Changes to a nanobody directed at a propionyl-CoA carboxylase regulator

The target was the propionyl-CoA carboxylase regulator from Mycobacteriaceae, with the sequence: MRNTRREWDRTVTIDENAIQMRLGANIKACREKLGLAQTTLGERSGIHRTYINQLENGHKNLTVVVLSRLADALGTTPSALTKGILNEEPQDSDTDATG

The starting nanobody, numbered sequentially along its chain like the target, was: QVQLQESGGGTVQPGGSLKLSCSAAPELIRSGYNFGWFRQAPGQEREFVAGIQWRWGNTYYADSVKGRFTISRDNAMNAVYLQMNSVKAEDTAVYYCAAGRGLGADGNPDLVDYWGQGTQVTVSS

Predicted starting complex, target first:
């Protein structure tokens, strides 16, 4: 992140809410595929269950460190969890469900 | 150099049992890798069979093998196993051990970083 804004920065707007929703959905899907309760994910990651519930619902902007703790607890990587977070919407979410 | 080495393949009758083994390089285990088994029949794409989280012990399976196959690990031997029970003709394939940091949650072959050489399993009467 830059301290000084430049002209190219003003031509792109990042949709922070959409990113948080997509990242939360990816984390939730991974946890549910494994059959893990939010409490178990919390115990493994050192993150309180209430925070996990909020982040899965798109209400938290995770730090890289928090994301990394979640990835480790889920047996995956930050790269896998962040897949598609800049995409507007998965075109194949109904016909090509991951899982 | 060799990160994963499978063994235990062979011929087994339908309804029978066979146990596959995979020796994993200790550095993969120390580096937080997760493990799985994939298989490939002639003319088919390589498909996921079972996965295991080394650290946490969680397992997950392809629907086609649930209830018949069990994946497990042995910390002392640095080994991953696939116990195959109630085998069917459609289980005939080359079985590959796989390692990937992302394999703990998803059997997507794109998440595999290291493949074994493969071991043949043939189910024949």
């Amino acid at each position: 992140m830059r301290n000084t804004r430049r002209e190219w920065d003003r031509t792109v707007t990042i949709d922070e809410n959409a990113i948080q929703m997509r990242l939360g959905a990816n984390i939730k899907a991974c946890r549910e595929k494994l059959g893990l309760a939010q409490t178990t994910l919390g115990e493994r990651s050192g993150i309180h269950r209430t925070y996990i519930n909020q982040l899965e619902n798109g209400h938290k902007n995770l730090t890289v460190v928090v994301l990394s703790r979640l990835a480790d607890a889920l047996g995956t990587t930050p790269s896998a969890l962040t897949k598609g977070i800049l995409n507007e919407e998965p075109q194949d979410s109904d016909t090509d469900a991951t899982g | 150099q060799v990160q994963l080495q499978e063994s235990g393949g062979g011929t087994v009758q339908p309804g029978g049992s066979l146990k596959l083994s995979c020796s994993a390089a200790p550095e993969l285990i120390r580096s937080g890798y997760n493990f799985g088994w994939f298989r490939q029949a002639p003319g088919q794409e390589r498909e996921f069979v079972a996965g295991i989280q080394w650290r946490w012990g969680n397992t997950y399976y392809a629907d086609s093998v649930k209830g018949r196959f069990t994946i497990s690990r042995d910390n002392a031997m640095n080994a991953v196993y696939l116990q195959m029970n109630s085998v069917k003709a459609e289980d005939t394939a080359v079985y590959y051990c796989a390692a990937g940091r992302g394999l703990g949650a998803d059997g997507n072959p794109d998440l595999v970083d290291y493949w074994g050489q493969g071991t043949q399993v043939t189910v024949s009467s």

All structures and binding outcomes described here were predicted from models of the complex, and none was measured.

The first round applied Asn34→Ala + Gln53→Tyr + Gly102→Val + Asp106→Glu to the starting design, which served as the baseline, and predicted affinity was lower. Binder Asn34 in CDR1 had hydrogen-bonded to the backbone of target Gly75, and Gln53 in CDR2 to target Arg44 and the Leu74 backbone. Alanine cannot make such a side-chain bond, and tyrosine is much bulkier than glutamine. The variant could not be placed reliably, however, so the cause remained uncertain.

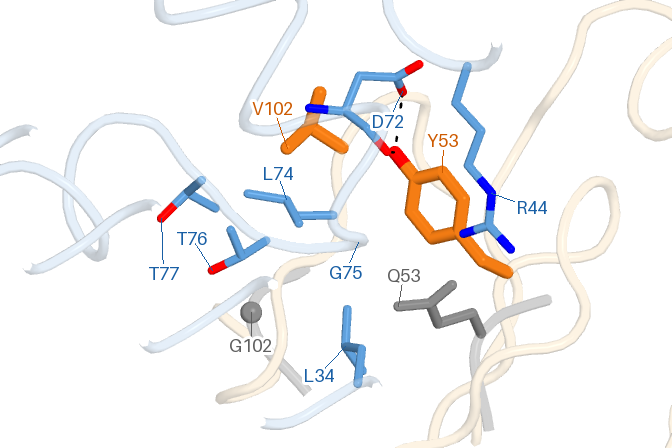
Gln53→Tyr and Gly102→Val near target Arg44, Leu74, Gly75 and Thr77, with old side chains gray, new ones orange and target residues blue. Throughout, dashed lines are the polar contacts of just the one model drawn; a bond that most other predictions lack is treated as absent in the text.

With Trp56→Tyr + Ala105→Val + Asp106→Asn, the modelled interface deteriorated. Binder Trp56 had lain against target Arg44 and Ala73 while hydrogen-bonding to the Asp72 backbone, and Asp106 in CDR3 had formed a salt bridge with target Lys33. A smaller ring or the lost charge might have been responsible, but no dependable pose emerged to distinguish them.

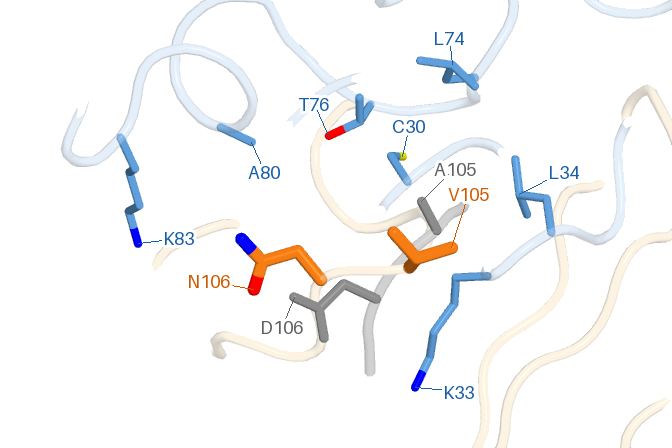
Ala105→Val and Asp106→Asn near target Cys30, Lys33 and Leu34.

The third round, Asn58→Asp + Gly102→Thr + Ala105→Pro, raised predicted affinity and became the baseline. At binder position 58 in CDR2, a hydrogen bond to target Arg44 became a salt bridge, as aspartate added a complementary charge with little change in shape. Thr102 rested on target Thr77, which glycine had only grazed, and Pro105 touched target Lys33 as well as Leu34. Binder Tyr60 also reached target Leu34, although Gly104 lost its backbone bond to target Gly75. The gain could be credited only to the combination.

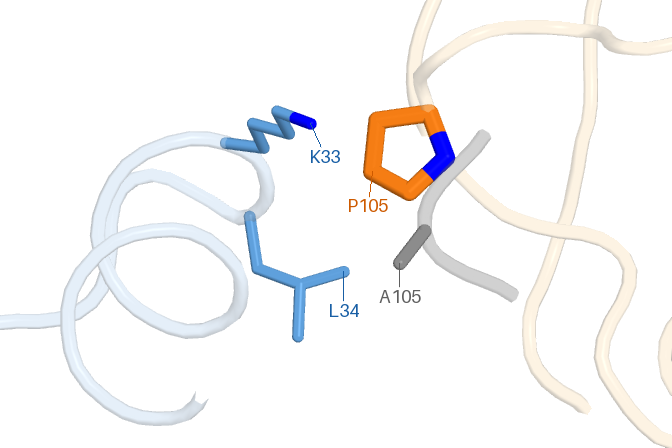
Ala105→Pro beside target Lys33 and Leu34, with the old binder laid onto the new pose.

Predicted affinity fell with Gln53→Leu + Thr59→Ala + Thr102→Gly + Pro105→Lys, and the binding mode was unresolved. The changes removed the threonine that had met target Thr77 and replaced the proline beside target Lys33 with another positive charge. Lost packing, repulsion or a looser CDR3 were all plausible causes.

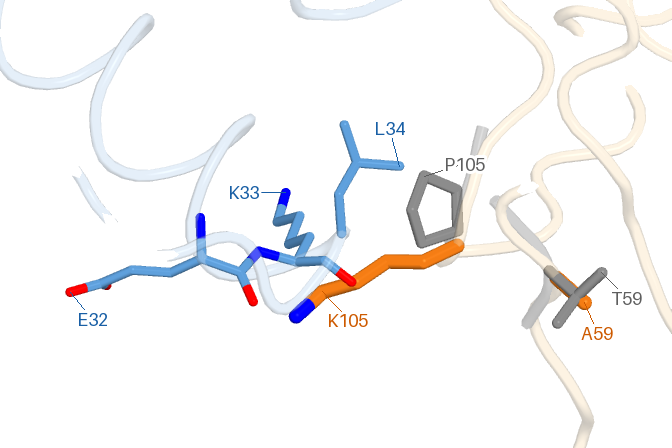
Pro105→Lys and Thr59→Ala, overlaid on the earlier pose, near target Glu32, Lys33 and Leu34.

Tested alone, Gln53→Leu left predicted affinity essentially unchanged and was not kept. Leucine gave up the hydrogen bond to the backbone of target Leu74 but lay against target Leu34 and Gly75, suggesting that nonpolar contact could substitute. Elsewhere, small packing gains accompanied the loss of the binder's Trp56 hydrogen bond and Asp106 salt bridge. Leucine by itself was thus unlikely to explain the preceding decline.

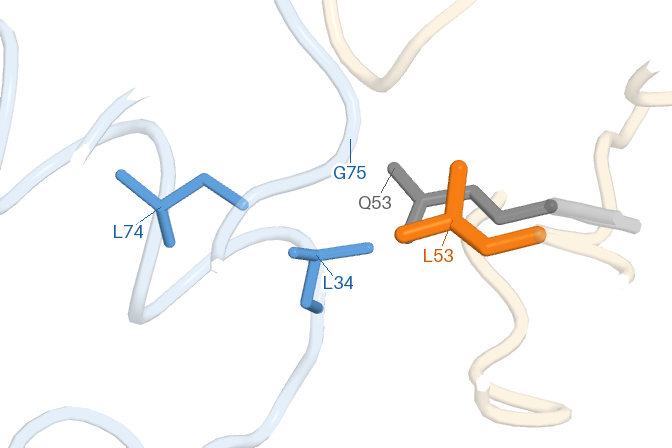
Gln53→Leu among target Leu34, Leu74 and Gly75.

The sixth round combined Asn34→Asp + Arg55→Lys + Arg101→Ser, and predicted affinity was much lower. Lysine preserved the charge with which binder Arg55 had paired with target Asp72, but serine shortened the side chain that had rested on target Thr77. Aspartate also lacks the amide donor through which Asn34 probably bound the target's Gly75 backbone. Without a credible pose, these explanations stayed tentative.

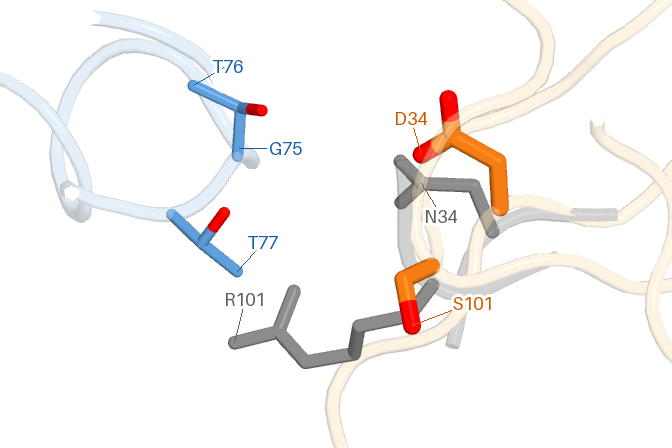
Arg101→Ser and Asn34→Asp, overlaid on the earlier pose, near target Gly75, Thr76 and Thr77.

After Arg55→His + Asp58→Glu + Tyr60→Arg + Thr102→Tyr, the modelled interface deteriorated sharply, leaving no trustworthy arrangement. Both CDR2 salt bridges were at risk, since histidine is a short, mostly neutral partner for target Asp72 and glutamate lengthened the acid facing target Arg44. The changes also put a charge where tyrosine had touched target Leu34 and a large ring where threonine had touched Thr77.

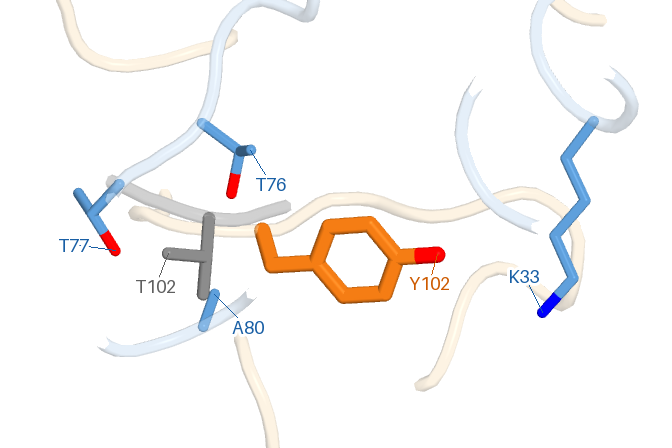
Thr102→Tyr, overlaid on the earlier pose, near target Lys33, Thr76, Thr77 and Ala80.

Asn34→Phe + Arg55→Phe + Thr102→Asp lowered predicted affinity substantially. The new contacts could not be established, but phenylalanine can reproduce neither the hydrogen bond to target Gly75 nor the salt bridge to target Asp72. Two polar anchors were therefore probably lost together.

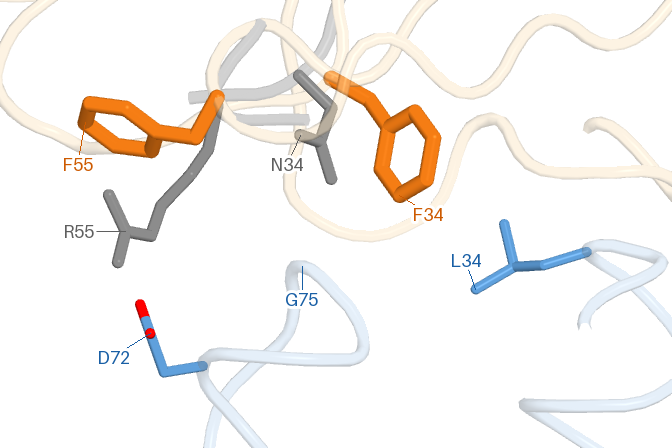
Arg55→Phe and Asn34→Phe, overlaid on the earlier pose, near target Leu34, Asp72 and Gly75.

In the ninth round, Gln53→Leu + Asp58→Phe + Arg101→Tyr gave far lower predicted affinity, with no well-defined pose. Since Leu53 had been tolerated alone, suspicion fell on the aromatic replacements, which removed the acidic partner of target Arg44 and altered the side chain against target Thr77.

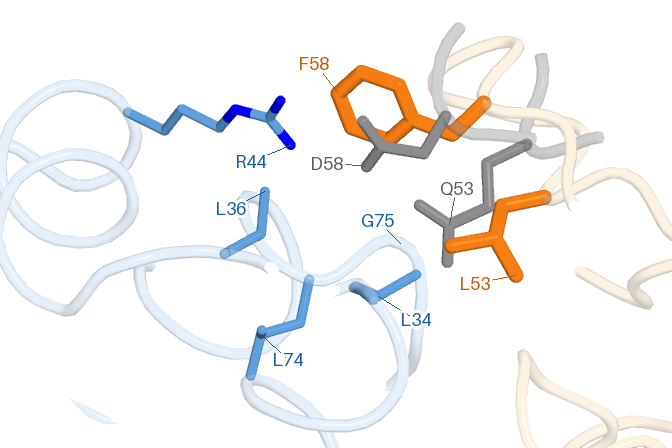
Gln53→Leu and Asp58→Phe near target Leu34, Arg44, Leu74 and Gly75.

With Arg30→Ser + Gln53→Leu + Arg55→Lys + Gly104→Phe, the modelled interface improved, and all four changes entered the baseline. Lys55 kept the salt bridge to target Asp72, and Leu53 lay against target Gly75. Binder Tyr60 gained a hydrogen bond to the backbone of target Leu34, while Pro105 lost contact with that residue. Neither Ser30 in CDR1 nor Phe104 in CDR3 touched the target consistently, so the contacts did not clearly account for the gain.

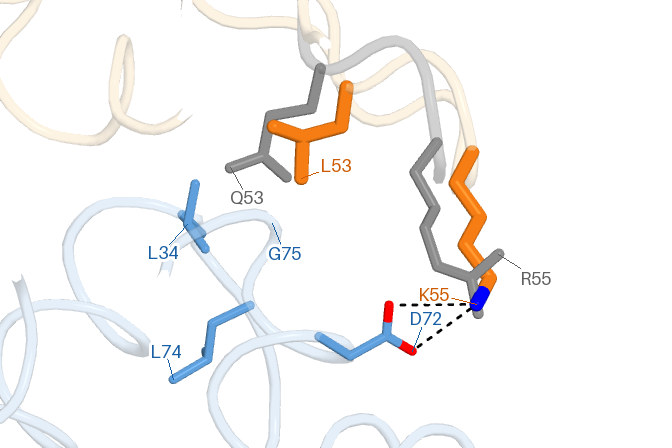
Gln53→Leu and Arg55→Lys near target Leu34, Asp72, Leu74 and Gly75.

The next round, Leu53→Tyr + Trp56→Tyr + Tyr60→Met + Arg101→Ser, produced a large fall in predicted affinity. Tyr53 packed against target Leu74 and Gly75 and bonded to the Asp72 backbone, but Tyr56 retained only the Arg44 contact, losing tryptophan's hold on target Ala73 and Asp72. Met60 touched target Lys33 instead of Leu34, and Ser101 scarcely reached the target's Gly75–Thr77 loop. The new contacts apparently did not compensate for those surrendered.

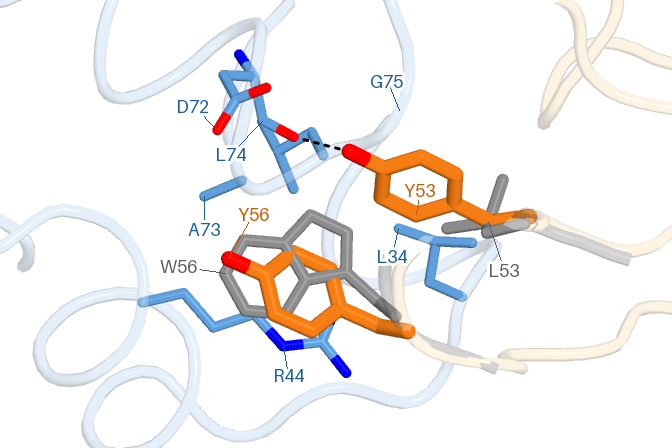
Leu53→Tyr and Trp56→Tyr near target Arg44, Asp72, Ala73, Leu74 and Gly75.

On its own, Asn34→Phe made the modelled interface deteriorate severely. The hydrogen bond to the backbone of target Gly75 disappeared, and the ring found no lasting contact in exchange. This suggested that the site needs a small hydrogen-bond donor, consistent with the earlier declines in variants carrying alanine or aspartate there.

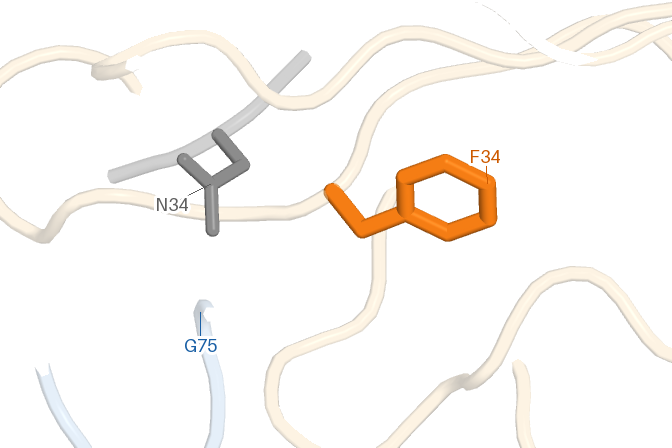
Asn34→Phe beside target Gly75.

The thirteenth round tested Asp106→Ala, which gave higher predicted affinity and was carried forward. By then the aspartate only brushed target Lys33, and alanine made no persistent contact. Binder Tyr60 now packed against that lysine and the Phe104 backbone hydrogen-bonded to it, although Tyr60 lost its bond to target Leu34 and Arg101 its packing on target Thr77. Removing a poorly paired charge may have let the neighbouring residues settle more favorably.

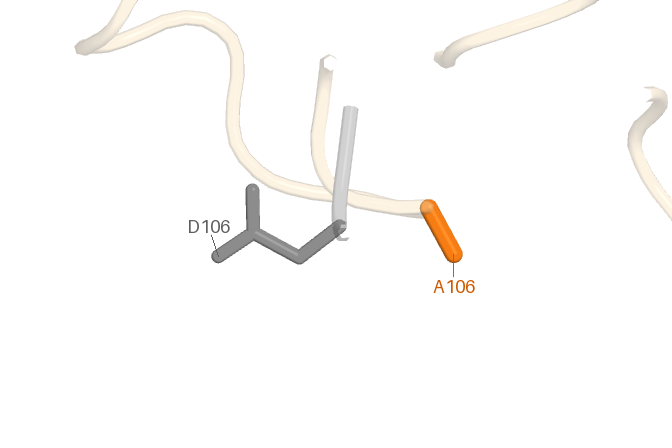
Asp106→Ala, with the old binder laid onto the new pose and no target residue near enough to draw.

Predicted affinity dropped steeply with Leu53→Ile + Asp58→Phe + Thr59→Leu + Thr102→Leu, and the binder's position became uncertain. Both threonines had been marginal to the interface, whereas Leu53 and Asp58 had both touched target Leu34. Losing the salt bridge between Asp58 and target Arg44 was a likely cause, though isoleucine's different branching may have contributed.

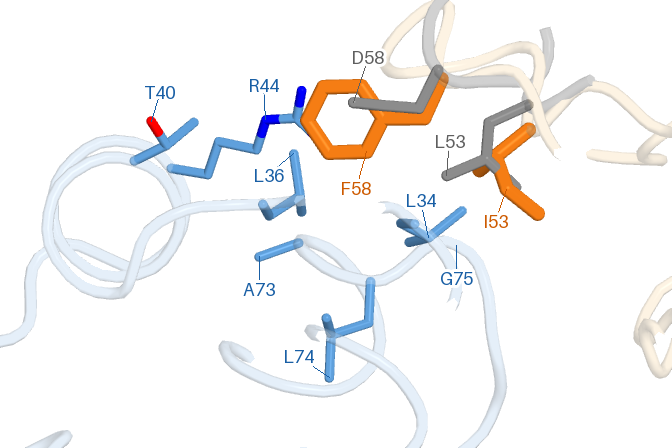
Leu53→Ile and Asp58→Phe, overlaid on the earlier pose, near target Leu34, Arg44 and Gly75.

Lys55→Glu + Tyr60→Ile + Leu103→Pro + Phe104→Ile led to a major deterioration of the modelled interface. Glutamate would be expected to repel target Asp72. In the baseline, binder Leu103 had covered target Cys30, Lys33 and Leu34, with Tyr60 also touching the latter two, so smaller replacements may have uncovered this helical patch. No reliable complex was available to confirm either effect.

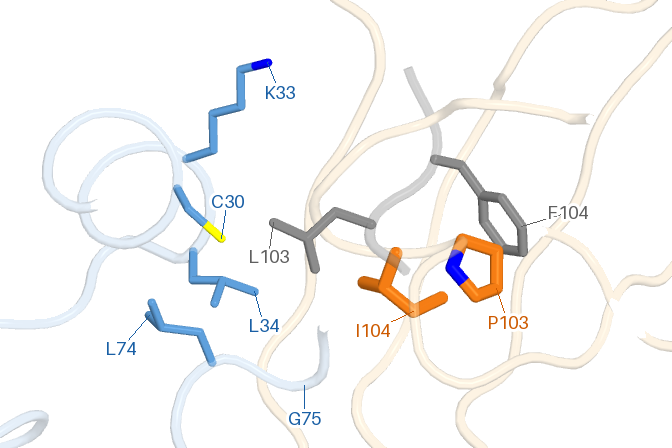
Leu103→Pro and Phe104→Ile near target Cys30, Lys33 and Leu34.

In the sixteenth round, Leu53→His + Trp56→Tyr + Tyr60→Thr + Arg101→Lys greatly reduced predicted affinity. His53 and Lys101 had no stable contacts, Thr60 hardly reached target Leu34, and Tyr56 again held only target Arg44. The binder shifted, bringing CDR3 against target Gly75 and Thr76 but breaking the Asn34 hydrogen bond and Lys55 salt bridge. The CDR2 packing may therefore have helped keep these polar contacts aligned.

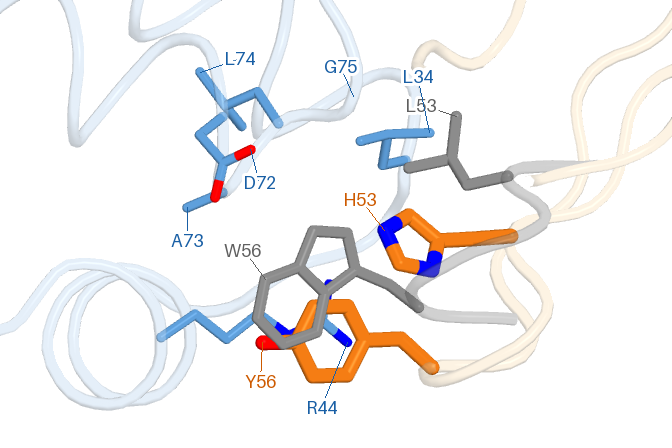
Trp56→Tyr and Leu53→His near target Leu34, Arg44, Asp72, Ala73 and Gly75.

For Leu53→Phe + Trp56→Phe + Leu103→Arg + Phe104→Met, predicted affinity was far lower and no convincing pose was found. Phenylalanine lacks the ring NH that probably linked Trp56 to the backbone of target Asp72. Arginine at 103 also brought a positive charge to the spot where leucine had packed beside target Lys33.

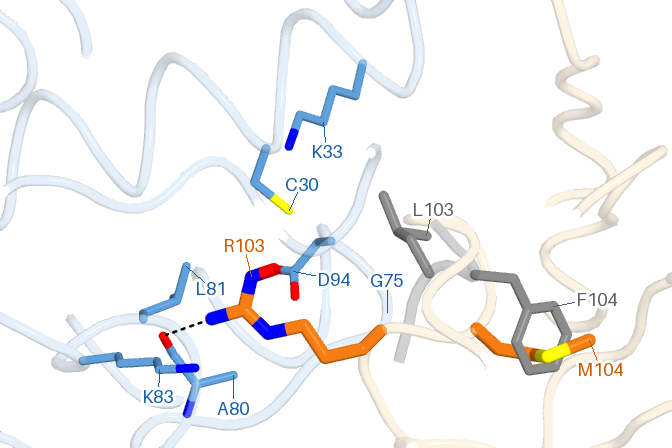
Leu103→Arg and Phe104→Met near target Cys30, Lys33, Gly75 and Ala80.

The single change Asp58→Val caused the modelled interface to deteriorate drastically, and no dependable pose remained. Aspartate had both touched target Leu34 and paired with target Arg44, and valine could offer only nonpolar contact. Because neutral asparagine had served in the starting design, the position seemed to need a short polar partner for the arginine.

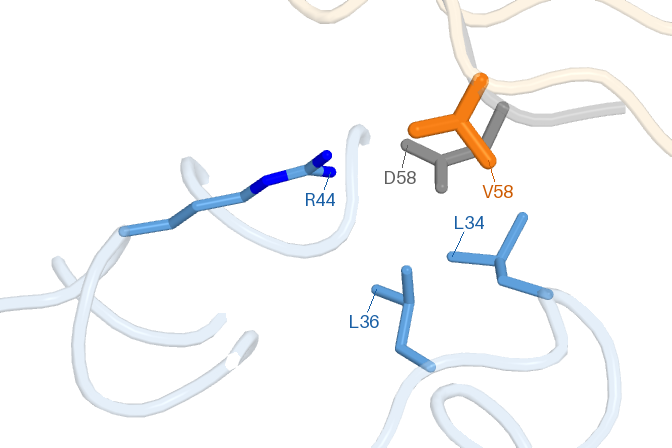
Asp58→Val near target Leu34, Leu36 and Arg44.

With Ser31→Arg + Pro109→Val + Asp110→Ala, predicted affinity stayed about the same, and the baseline was retained. These CDR1 and CDR3 positions made no sustained target contact before or after, which probably explained the indifference.

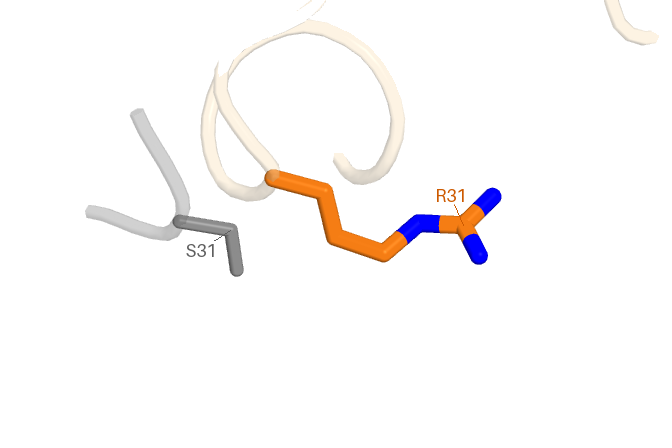
Ser31→Arg, with no target residue near enough to draw.

The best design came from the thirteenth round and had a confidently modelled interface, with much higher predicted affinity than the start. It carried Arg30→Ser + Gln53→Leu + Arg55→Lys + Asn58→Asp + Gly102→Thr + Gly104→Phe + Ala105→Pro + Asp106→Ala, giving the sequence: QVQLQESGGGTVQPGGSLKLSCSAAPELISSGYNFGWFRQAPGQEREFVAGILWKWGDTYYADSVKGRFTISRDNAMNAVYLQMNSVKAEDTAVYYCAAGRTLFPAGNPDLVDYWGQGTQVTVSS

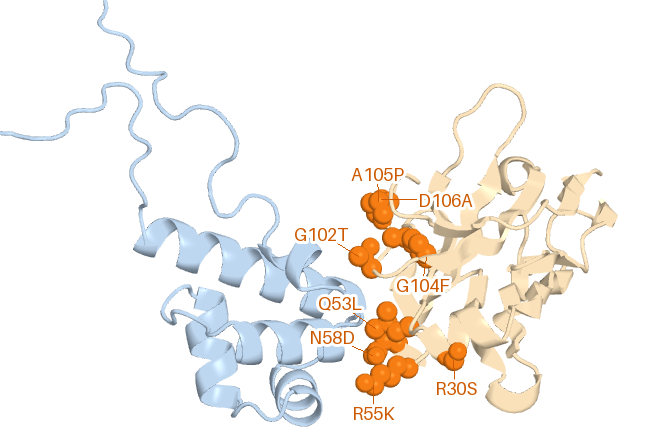
The final complex, with the target pale blue, the binder pale orange and side chains differing from the start as orange spheres.

Overall, the predictions favored a binder with three polar anchors: Asn34 for the backbone of target Gly75, Asp58 for target Arg44, and lysine or arginine at 55 for target Asp72. Around these, they favored Trp56 against target Arg44, Ala73 and the Asp72 backbone, and leucine or glutamine at 53 over target Gly75. Binder Tyr60 and Leu103 covered the helix bearing target Lys33 and Leu34, aided by the Phe104 backbone, and alanine was preferred to a weakly engaged aspartate at 106. The clearest changes to avoid were hydrophobic replacements of binder Asn34 and Asp58, which were tested singly. Removing the positive charge at 55, shrinking Trp56 or Tyr60, putting a ring at 53 and replacing Leu103 were also disfavored, although only in combination with other changes.